Side-chain swaps in a minibinder against the TnsD C-terminal domain-containing protein

The target was the transposon Tn7 transposition protein TnsD C-terminal domain-containing protein from Aeromonas, or possibly one domain of it.

Target sequence: MHKRIYAPRIPSEIPLLSQMGFYQRKRFWRYHQENLARLVLHKGISIKEYAEMHGLELRLAYTKFRSVGVAALRQKFWARHRKQFNQELAANGMTVEAYIERHKLHQKNARQQLTRKPMSAIWEMHCRRYAHQSTFRKLTIAQYAKENDLNPSTTRHYIHKGDC

Starting minibinder sequence: MAGETREERRARYRALFPGVEEEVIDIFASSPPDVDLQENVDEVGIMLARRVTTPEAVAYFHDVMDALHRYEDERAR

This is the structural model for those sequences.
């Protein structure tokens, strides 16, 4: 069995949070929440990467960044790159590999994200199928998700947004 | 990948992350197939960080997150 490695505390060059007053701590975390949101949107970074960049303790970072909504921001990051990639493909024959290299994206993850079918097309199908089936039988969104092996919260989100 | 049942995905992720609790496996297995790996890893981190009130829970958090980050790093290459 490998010995567990205890995560280090906040690096010494960053003021100890215990030494900050209440309003200093609020401003500190508000700054980092806003900065993380910007970097997720524009660079697609993870909470781990942000914490390493700024010497933040990882567990505390996950706790404090829960409200930032990084999942939604990262979806916008990928949507922008898919749009730009498809425009450059159509205009100049841009390849996935060249696009990844130019924009310094994560190689394997980016290939998956750039070449997938648009999310709206898949969920458009489910929205229409749910709407159709619900005219002929009692069918909740949760029951539809279960029958189609889908996440219920995600299914509810897309059907509720009215993309159908 | 296409046509994989939820149970097949669960088995695959159990093999990738041995010793990880089923709630974590469910995050990966229940996600739509086009969800970014980093989203799932971040969701696990957020979920587990809420639980850490004992030294044992902190150690589990780090063990799981280390395994997930190693997998994420391997996928990034």
């Amino acid at each position: 069995m490998h010995k567990r490695i205890y995560a280090p505390r906040i690096p010494s060059e960053i003021p100890l949070l215990s030494q900050m007053g209440f309003y200093q701590r609020k401003r500190f975390w508000r700054y980092h929440q806003e900065n993380l949101a910007r970097l997720v949107l524009h660079k697609g970074i993870s909470i781990k990467e942000y914490a390493e960049m700024h010497g933040l303790e990882l567990r505390l970072a996950y706790t404090k960044f829960r409200s930032v909504g990084v999942a939604a921001l990262r979806q916008k990051f990928w949507a922008r790159h898919r749009k730009q990639f498809n425009q450059e493909l159509a205009a100049n024959g841009m390849t996935v590999e060249a696009y990844i290299e130019r924009h310094k994206l994560h190689q394997k993850n980016a290939r998956q994200q750039l070449t997938r079918k648009p999310m709206s097309a898949i969920w458009e199908m489910h929205c229409r199928r749910y709407a159709h089936q619900s005219t002929f039988r009692k069918l909740t969104i949760a029951q539809y998700a279960k029958e189609n092996d889908l996440n219920p919260s995600t299914t509810r989100h897309y059907i509720h947004k009215g993309d159908c | 990948m296409a046509g994989e049942t939820r149970e097949e995905r669960r088995a695959r992720y159990r093999a990738l992350f041995p010793g990880v609790e089923e709630e974590v496996i469910d995050i990966f297995a229940s996600s739509p197939p086009d969800v970014d790996l980093q989203e799932n890893v971040d969701e696990v981190g957020i979920m587990l960080a809420r639980r850490v009130t004992t030294p044992e829970a902190v150690a589990y958090f780090h063990d799981v997150m280390d395994a997930l980050h190693r997998y994420e790093d391997e996928r990034a290459r």

Every gain, loss and unchanged result described here, like every structure, was computed rather than measured.

1. The first variant carried the swap R75Q, in the binder's fourth helix, and was predicted to be neutral. The arginine had only grazed target K108, whereas the glutamine formed a hydrogen bond with it. A neutral amide is, on paper, a better neighbor for lysine than another positive charge. Hydrogen bonds between flexible side chains compete with water, however, which may be why this one bought nothing. The starting design remained the incumbent, the best design so far and the basis for the next variant.

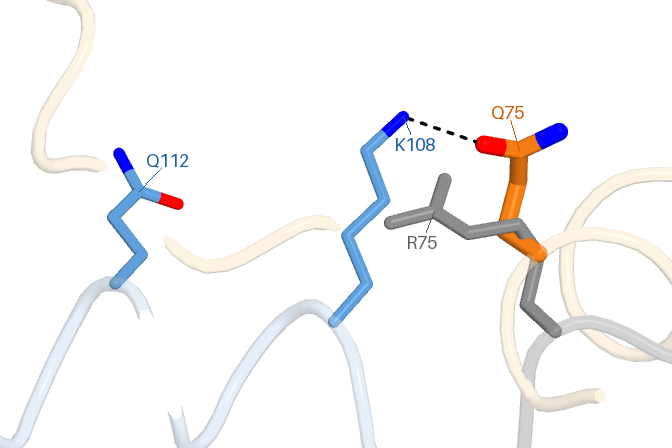
The binder swap R75Q beside target K108 and Q112, with the old side chain in gray, the new one in orange and the target's residues in blue. Here and below, any dashes link polar atoms that lie close in one sampled model; only those that persist from model to model count as bonds in the text.

2. A49R, in the binder's third helix, scored far below the incumbent. The alanine had rested against target R59, and with arginine in its place the binder could not be positioned reliably, so there were no new contacts to read. A likely explanation is that a long side chain did not fit where a methyl group had sat, and that a positive charge beside R59 made matters worse. The alanine stayed.

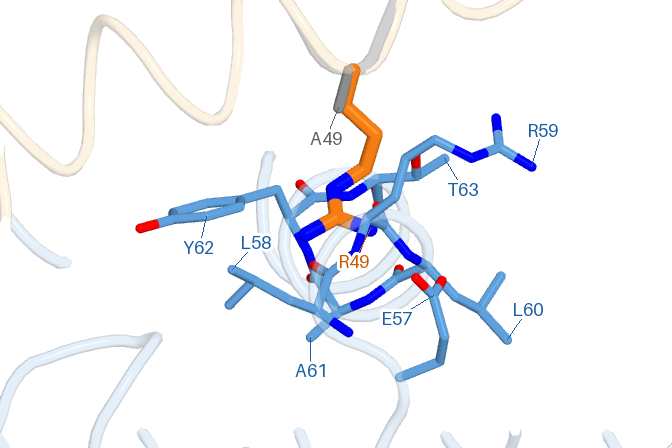
The binder swap A49R, with the variant laid onto the earlier design's pose, among target residues E57 through T63.

3. With E39D, also in the third helix, predicted affinity rose. The glutamate had leaned on target A71 and made a hydrogen bond to target Q75. The aspartate kept the A71 contact and traded the hydrogen bond for a salt bridge with target R74. Elsewhere, binder R50 stopped pressing against target R66. Since the swap preserved the charge, the gain probably came from geometry, with a side chain one carbon shorter placing its carboxylate by a positive partner. This variant became the incumbent.

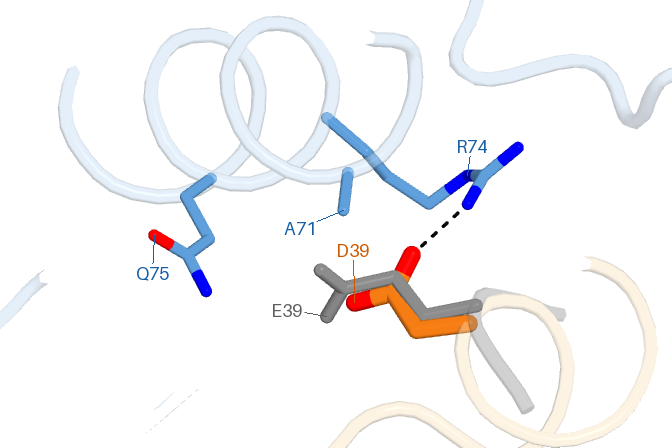
The binder swap E39D with target A71, R74 and Q75.

4. V52A, in the loop after the binder's third helix, was computed to be favorable. Both valine and alanine lay against target R59, but with alanine the binder's backbone also formed a hydrogen bond to that residue. Valine branches close to the main chain, so trimming it may have let the loop settle into a better position against the arginine. The swap was carried forward alongside E39D.

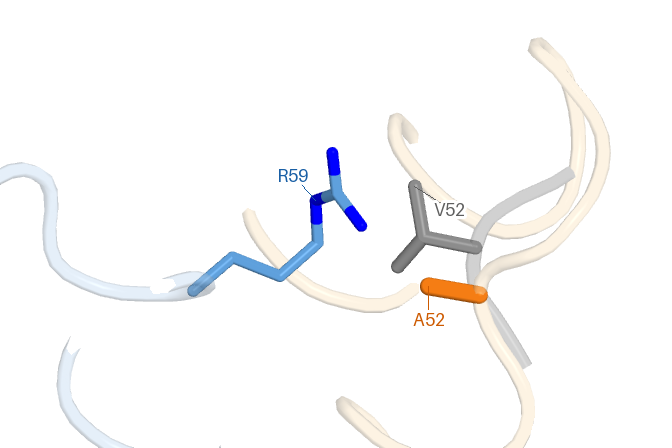
The binder swap V52A next to target R59.

5. R6H, in the binder's first helix, scored level with the incumbent. In the starting design R6 had formed a salt bridge with target D149, but in the incumbent it had no consistent partner. The histidine touched target N151, and the backbone of binder D34 gained a hydrogen bond to target R116. These additions brought no clear benefit, suggesting that little depended on this part of the first helix. The swap was not kept.

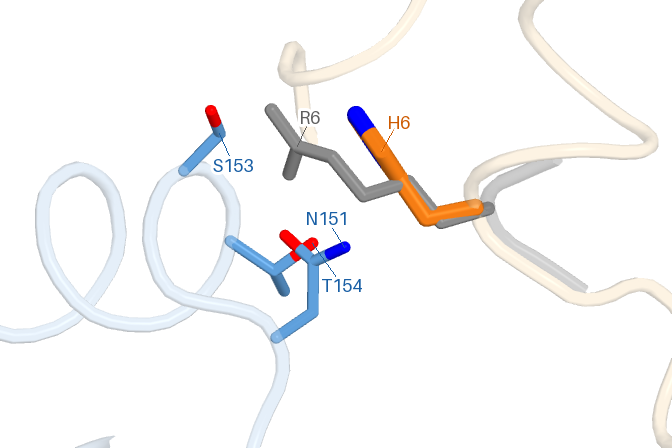
The binder swap R6H, with the old binder laid onto the new pose, near target N151, S153 and T154.

6. V35F, in the loop leading into the binder's third helix, left predicted affinity about where it was. Neither the valine nor the phenylalanine held a lasting contact with the target. A larger hydrophobic group generally helps when it has a surface to bury itself against, and this ring apparently found none. The incumbent kept its valine.

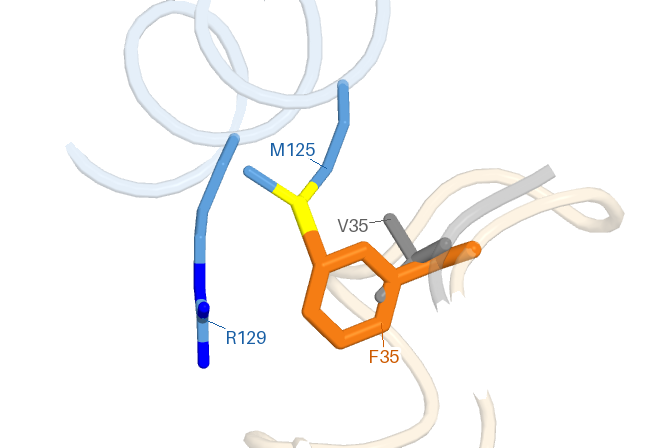
The binder swap V35F, with the old binder laid onto the new pose and target M125 and R129 drawn.

7. H69A, in the binder's fourth helix, was predicted to be deleterious. The histidine had done two jobs, lying against target K48 and forming a hydrogen bond with target Y62. Alanine scarcely reached K48 and had no side-chain group able to make that bond. The binder shifted on the target, and a new contact between binder I46 and target Y62 did not make up the difference. The histidine's combination of bulk and polarity may have helped seat this helix, and it was retained.

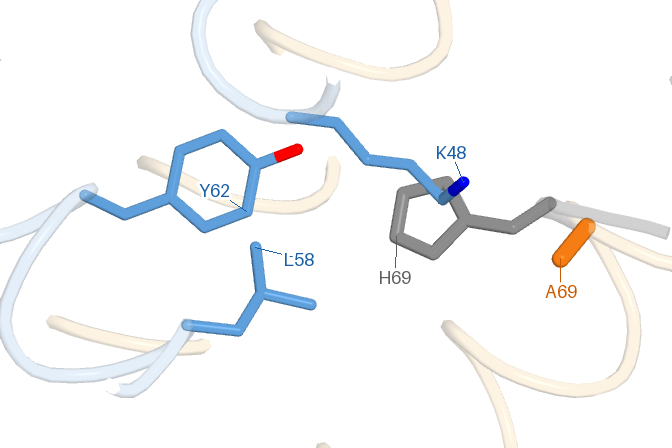
The binder swap H69A with target K48, L58 and Y62.

8. The next variant combined D42P in the third helix with R75K in the fourth, and predicted affinity fell sharply. Binder D42 had contacted target I47 and formed a salt bridge with target R74, while the proline merely brushed target Y62. Binder K75 made glancing contact with target N109 and Q112, where the arginine had held nothing steadily. The pose moved, and binder Q38 and D39 also lost their links to R74, although binder D73 gained a salt bridge to target K48. Proline is the likelier culprit, since it removes the charge and tends to disrupt helices, but neither swap was tested alone. Both were dropped.

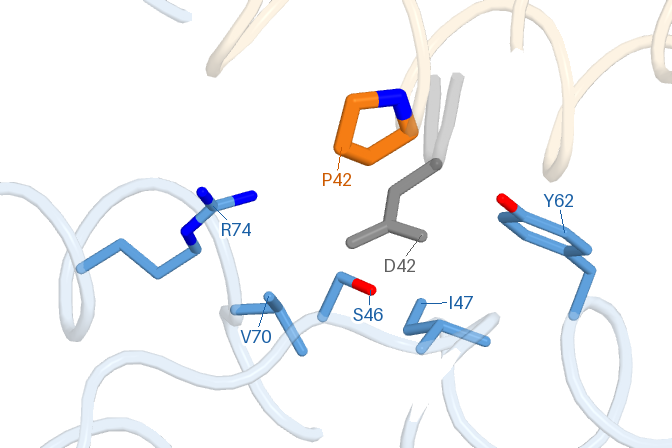
The binder swap D42P among target S46, I47, Y62, V70 and R74.

9. A49T in the third helix, paired with F61D in the fourth, was computed to be strongly unfavorable. In the incumbent, binder A49 sat against target R59, and the ring of binder F61 lay across target L58, R59 and Y62. The variant yielded no dependable pose. Aspartate would replace a broad nonpolar surface with a charge that is costly to bury, and threonine would add a branch where the helix came close to the target. Either or both could have been responsible, and the incumbent stood.

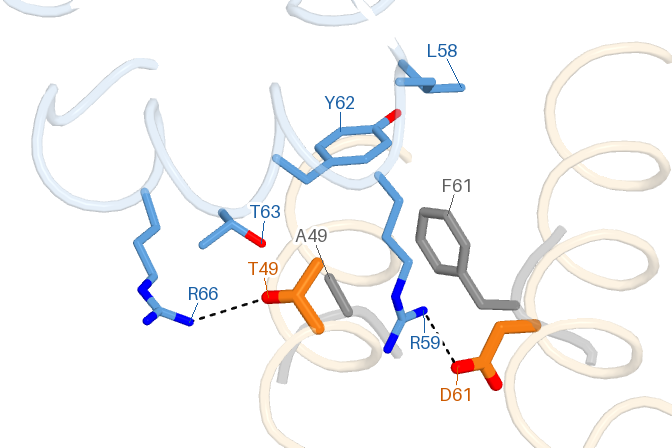
The binder swaps A49T and F61D with target L58, R59, Y62, T63 and R66.

10. H69R, in the fourth helix, scored below the incumbent. The arginine still lay against target K48, but it brought a positive charge close to that lysine and lacked the histidine's hydrogen bond to target Y62. Binder P33 and D34 picked up contacts with target Q112 and R116, respectively, while binder Q38 lost its packing against target R74. Repulsion may have contributed, though the earlier result with alanine suggests that losing the histidine was a cost in itself. The swap was set aside.

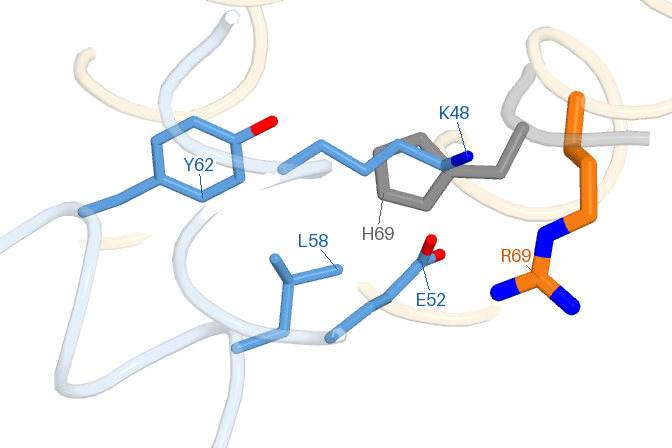
The binder swap H69R with target K48, E52, L58 and Y62.

11. D42V and A49I, both in the third helix, were together predicted to be severely deleterious. The original residues had supplied a salt bridge to target R74 and contacts with target I47 and R59, and the variant could not be placed with any certainty. Valine cannot pair with an arginine's charge, isoleucine needs much more room than alanine, and both branch near the backbone. The blame could not be divided, but every variant that altered binder position 42 or 49 had fared very poorly. Neither swap was kept.

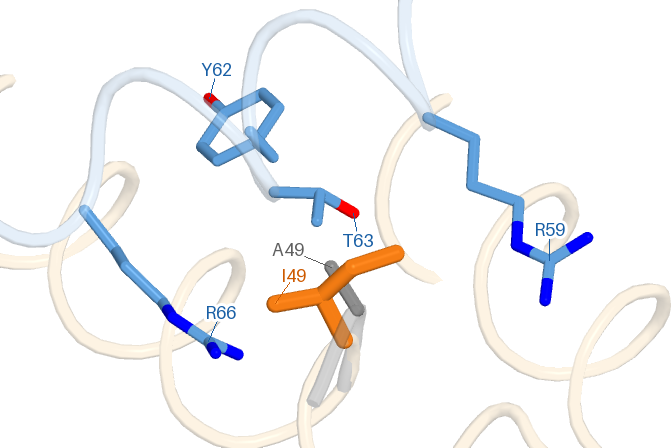
The binder swap A49I with target R59, Y62, T63 and R66.

12. With S30R in the second helix and H69E in the fourth, predicted affinity fell. Binder position 30 had no stable contact with the target before or after. The glutamate stayed against target K48 and formed a salt bridge with target K108, but made no hydrogen bond to target Y62. The binder shifted, bringing its D36 against target Q113 and its D73 against K108, while its Q38 lost a hydrogen bond to target R74. An effect of S30R could not be excluded, but the result fit the idea that position 69 depended more on histidine's shape and bonding than on charge. The incumbent was unchanged.

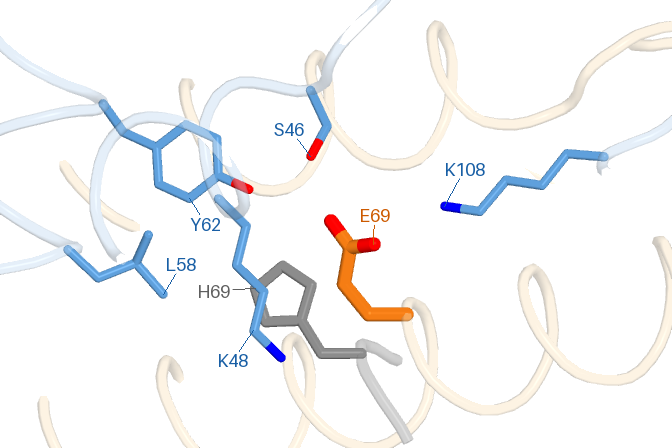
The binder swap H69E among target S46, K48, L58, Y62 and K108.

13. I46F, in the third helix, scored far above the incumbent. The isoleucine had touched only target R66, whereas the phenylalanine reached target I47, Y62 and F65 as well. The ring probably filled a hydrophobic, partly aromatic patch that isoleucine had left underused. Around it, binder D42 gained a hydrogen bond to target Y62, binder A49 came against the same tyrosine, and the backbone of binder D34 bonded to target R116. The hydrogen bonds from binder A52 to target R59 and from binder H69 to target Y62 were lost, so neither appeared indispensable in this setting. I46F joined E39D and V52A in the incumbent.

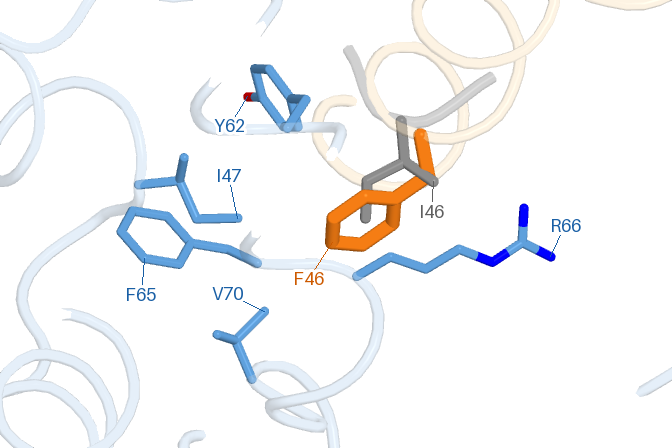
The binder swap I46F with target I47, Y62, F65, R66 and V70.

14. F28L in the second helix, together with R50E in the third, was predicted to be beneficial. Neither residue at binder position 28 engaged the target consistently. Binder R50 had held a positive charge close to target R66, and the glutamate turned that pairing into a salt bridge. Binder E43 also gained a salt bridge to R66, and binder V35 gained a backbone hydrogen bond to target Q113 and contact with target R116. Hydrogen bonds from binder D34 to target R116 and from binder D36 to target N109 disappeared. The charge reversal is the natural explanation, although a contribution from F28L within the binder could not be ruled out. Both swaps were carried forward.

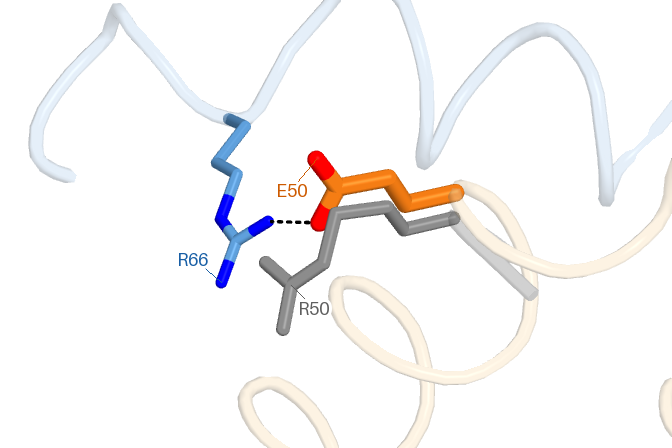
The binder swap R50E next to target R66.

15. A52D, in the loop after the third helix, and A76Q, in the fourth helix, were jointly computed to be neutral. The aspartate made a backbone hydrogen bond to target R59 in place of the alanine's packing. The backbones of binder A49 and R51 also bonded to R59, though A49 no longer nestled against it. The glutamine kept the contact that binder A76 had made with target K108 and extended it to target N109. Polar gains may have offset lost packing, or the two swaps may have cancelled each other. Neither was adopted.

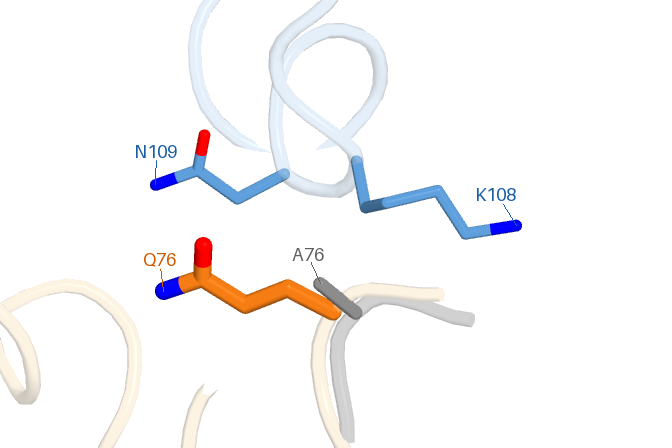
The binder swap A76Q, with the old binder laid onto the new pose, beside target K108 and N109.

The best design overall was variant 14, which carried F28L, E39D, I46F, R50E and V52A. It scored far above the starting design, and its interface was predicted with confidence.

Final minibinder sequence: MAGETREERRARYRALFPGVEEEVIDILASSPPDVDLQDNVDEVGFMLAERATTPEAVAYFHDVMDALHRYEDERAR

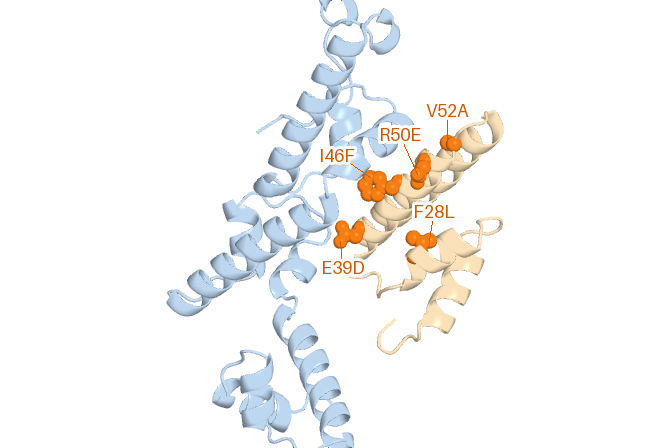
The whole final complex, with the target in pale blue, the binder in pale orange and the side chains that differ from the start as orange spheres.

The predictions favored a binder whose third and fourth helices set aromatic side chains against the surface around target Y62. Phenylalanine at binder position 46, which in the final complex lay against target I47, Y62 and R66, gave the largest predicted gain. Binder F61 covered target L58, R59 and Y62, with binder M65 also on the tyrosine, although F61 was changed only in a pair and M65 was never varied. Beside target R59, small residues did well: alanine at binder position 49, and alanine rather than valine at 52, where aspartate also appeared to be tolerated. At binder position 69, next to target K48 and Y62, designs with histidine scored above every alternative tried.

Around that center, the predictions favored acidic side chains facing the target's arginines. Binder D39 and D42 paired with target R74, binder E43 and E50 with target R66, and binder D36 with target R116. Reach mattered as well as charge, since aspartate scored above glutamate at position 39.

The computed results argued against bulk at binder position 49, against giving up H69, and against positive charges beside target K48 or R66. With the caution due to paired swaps, they also argued against proline or valine in place of binder D42 and aspartate in place of binder F61. The swaps tried at binder positions 6, 35, 75 and 76 brought no predicted benefit, even when they added a contact.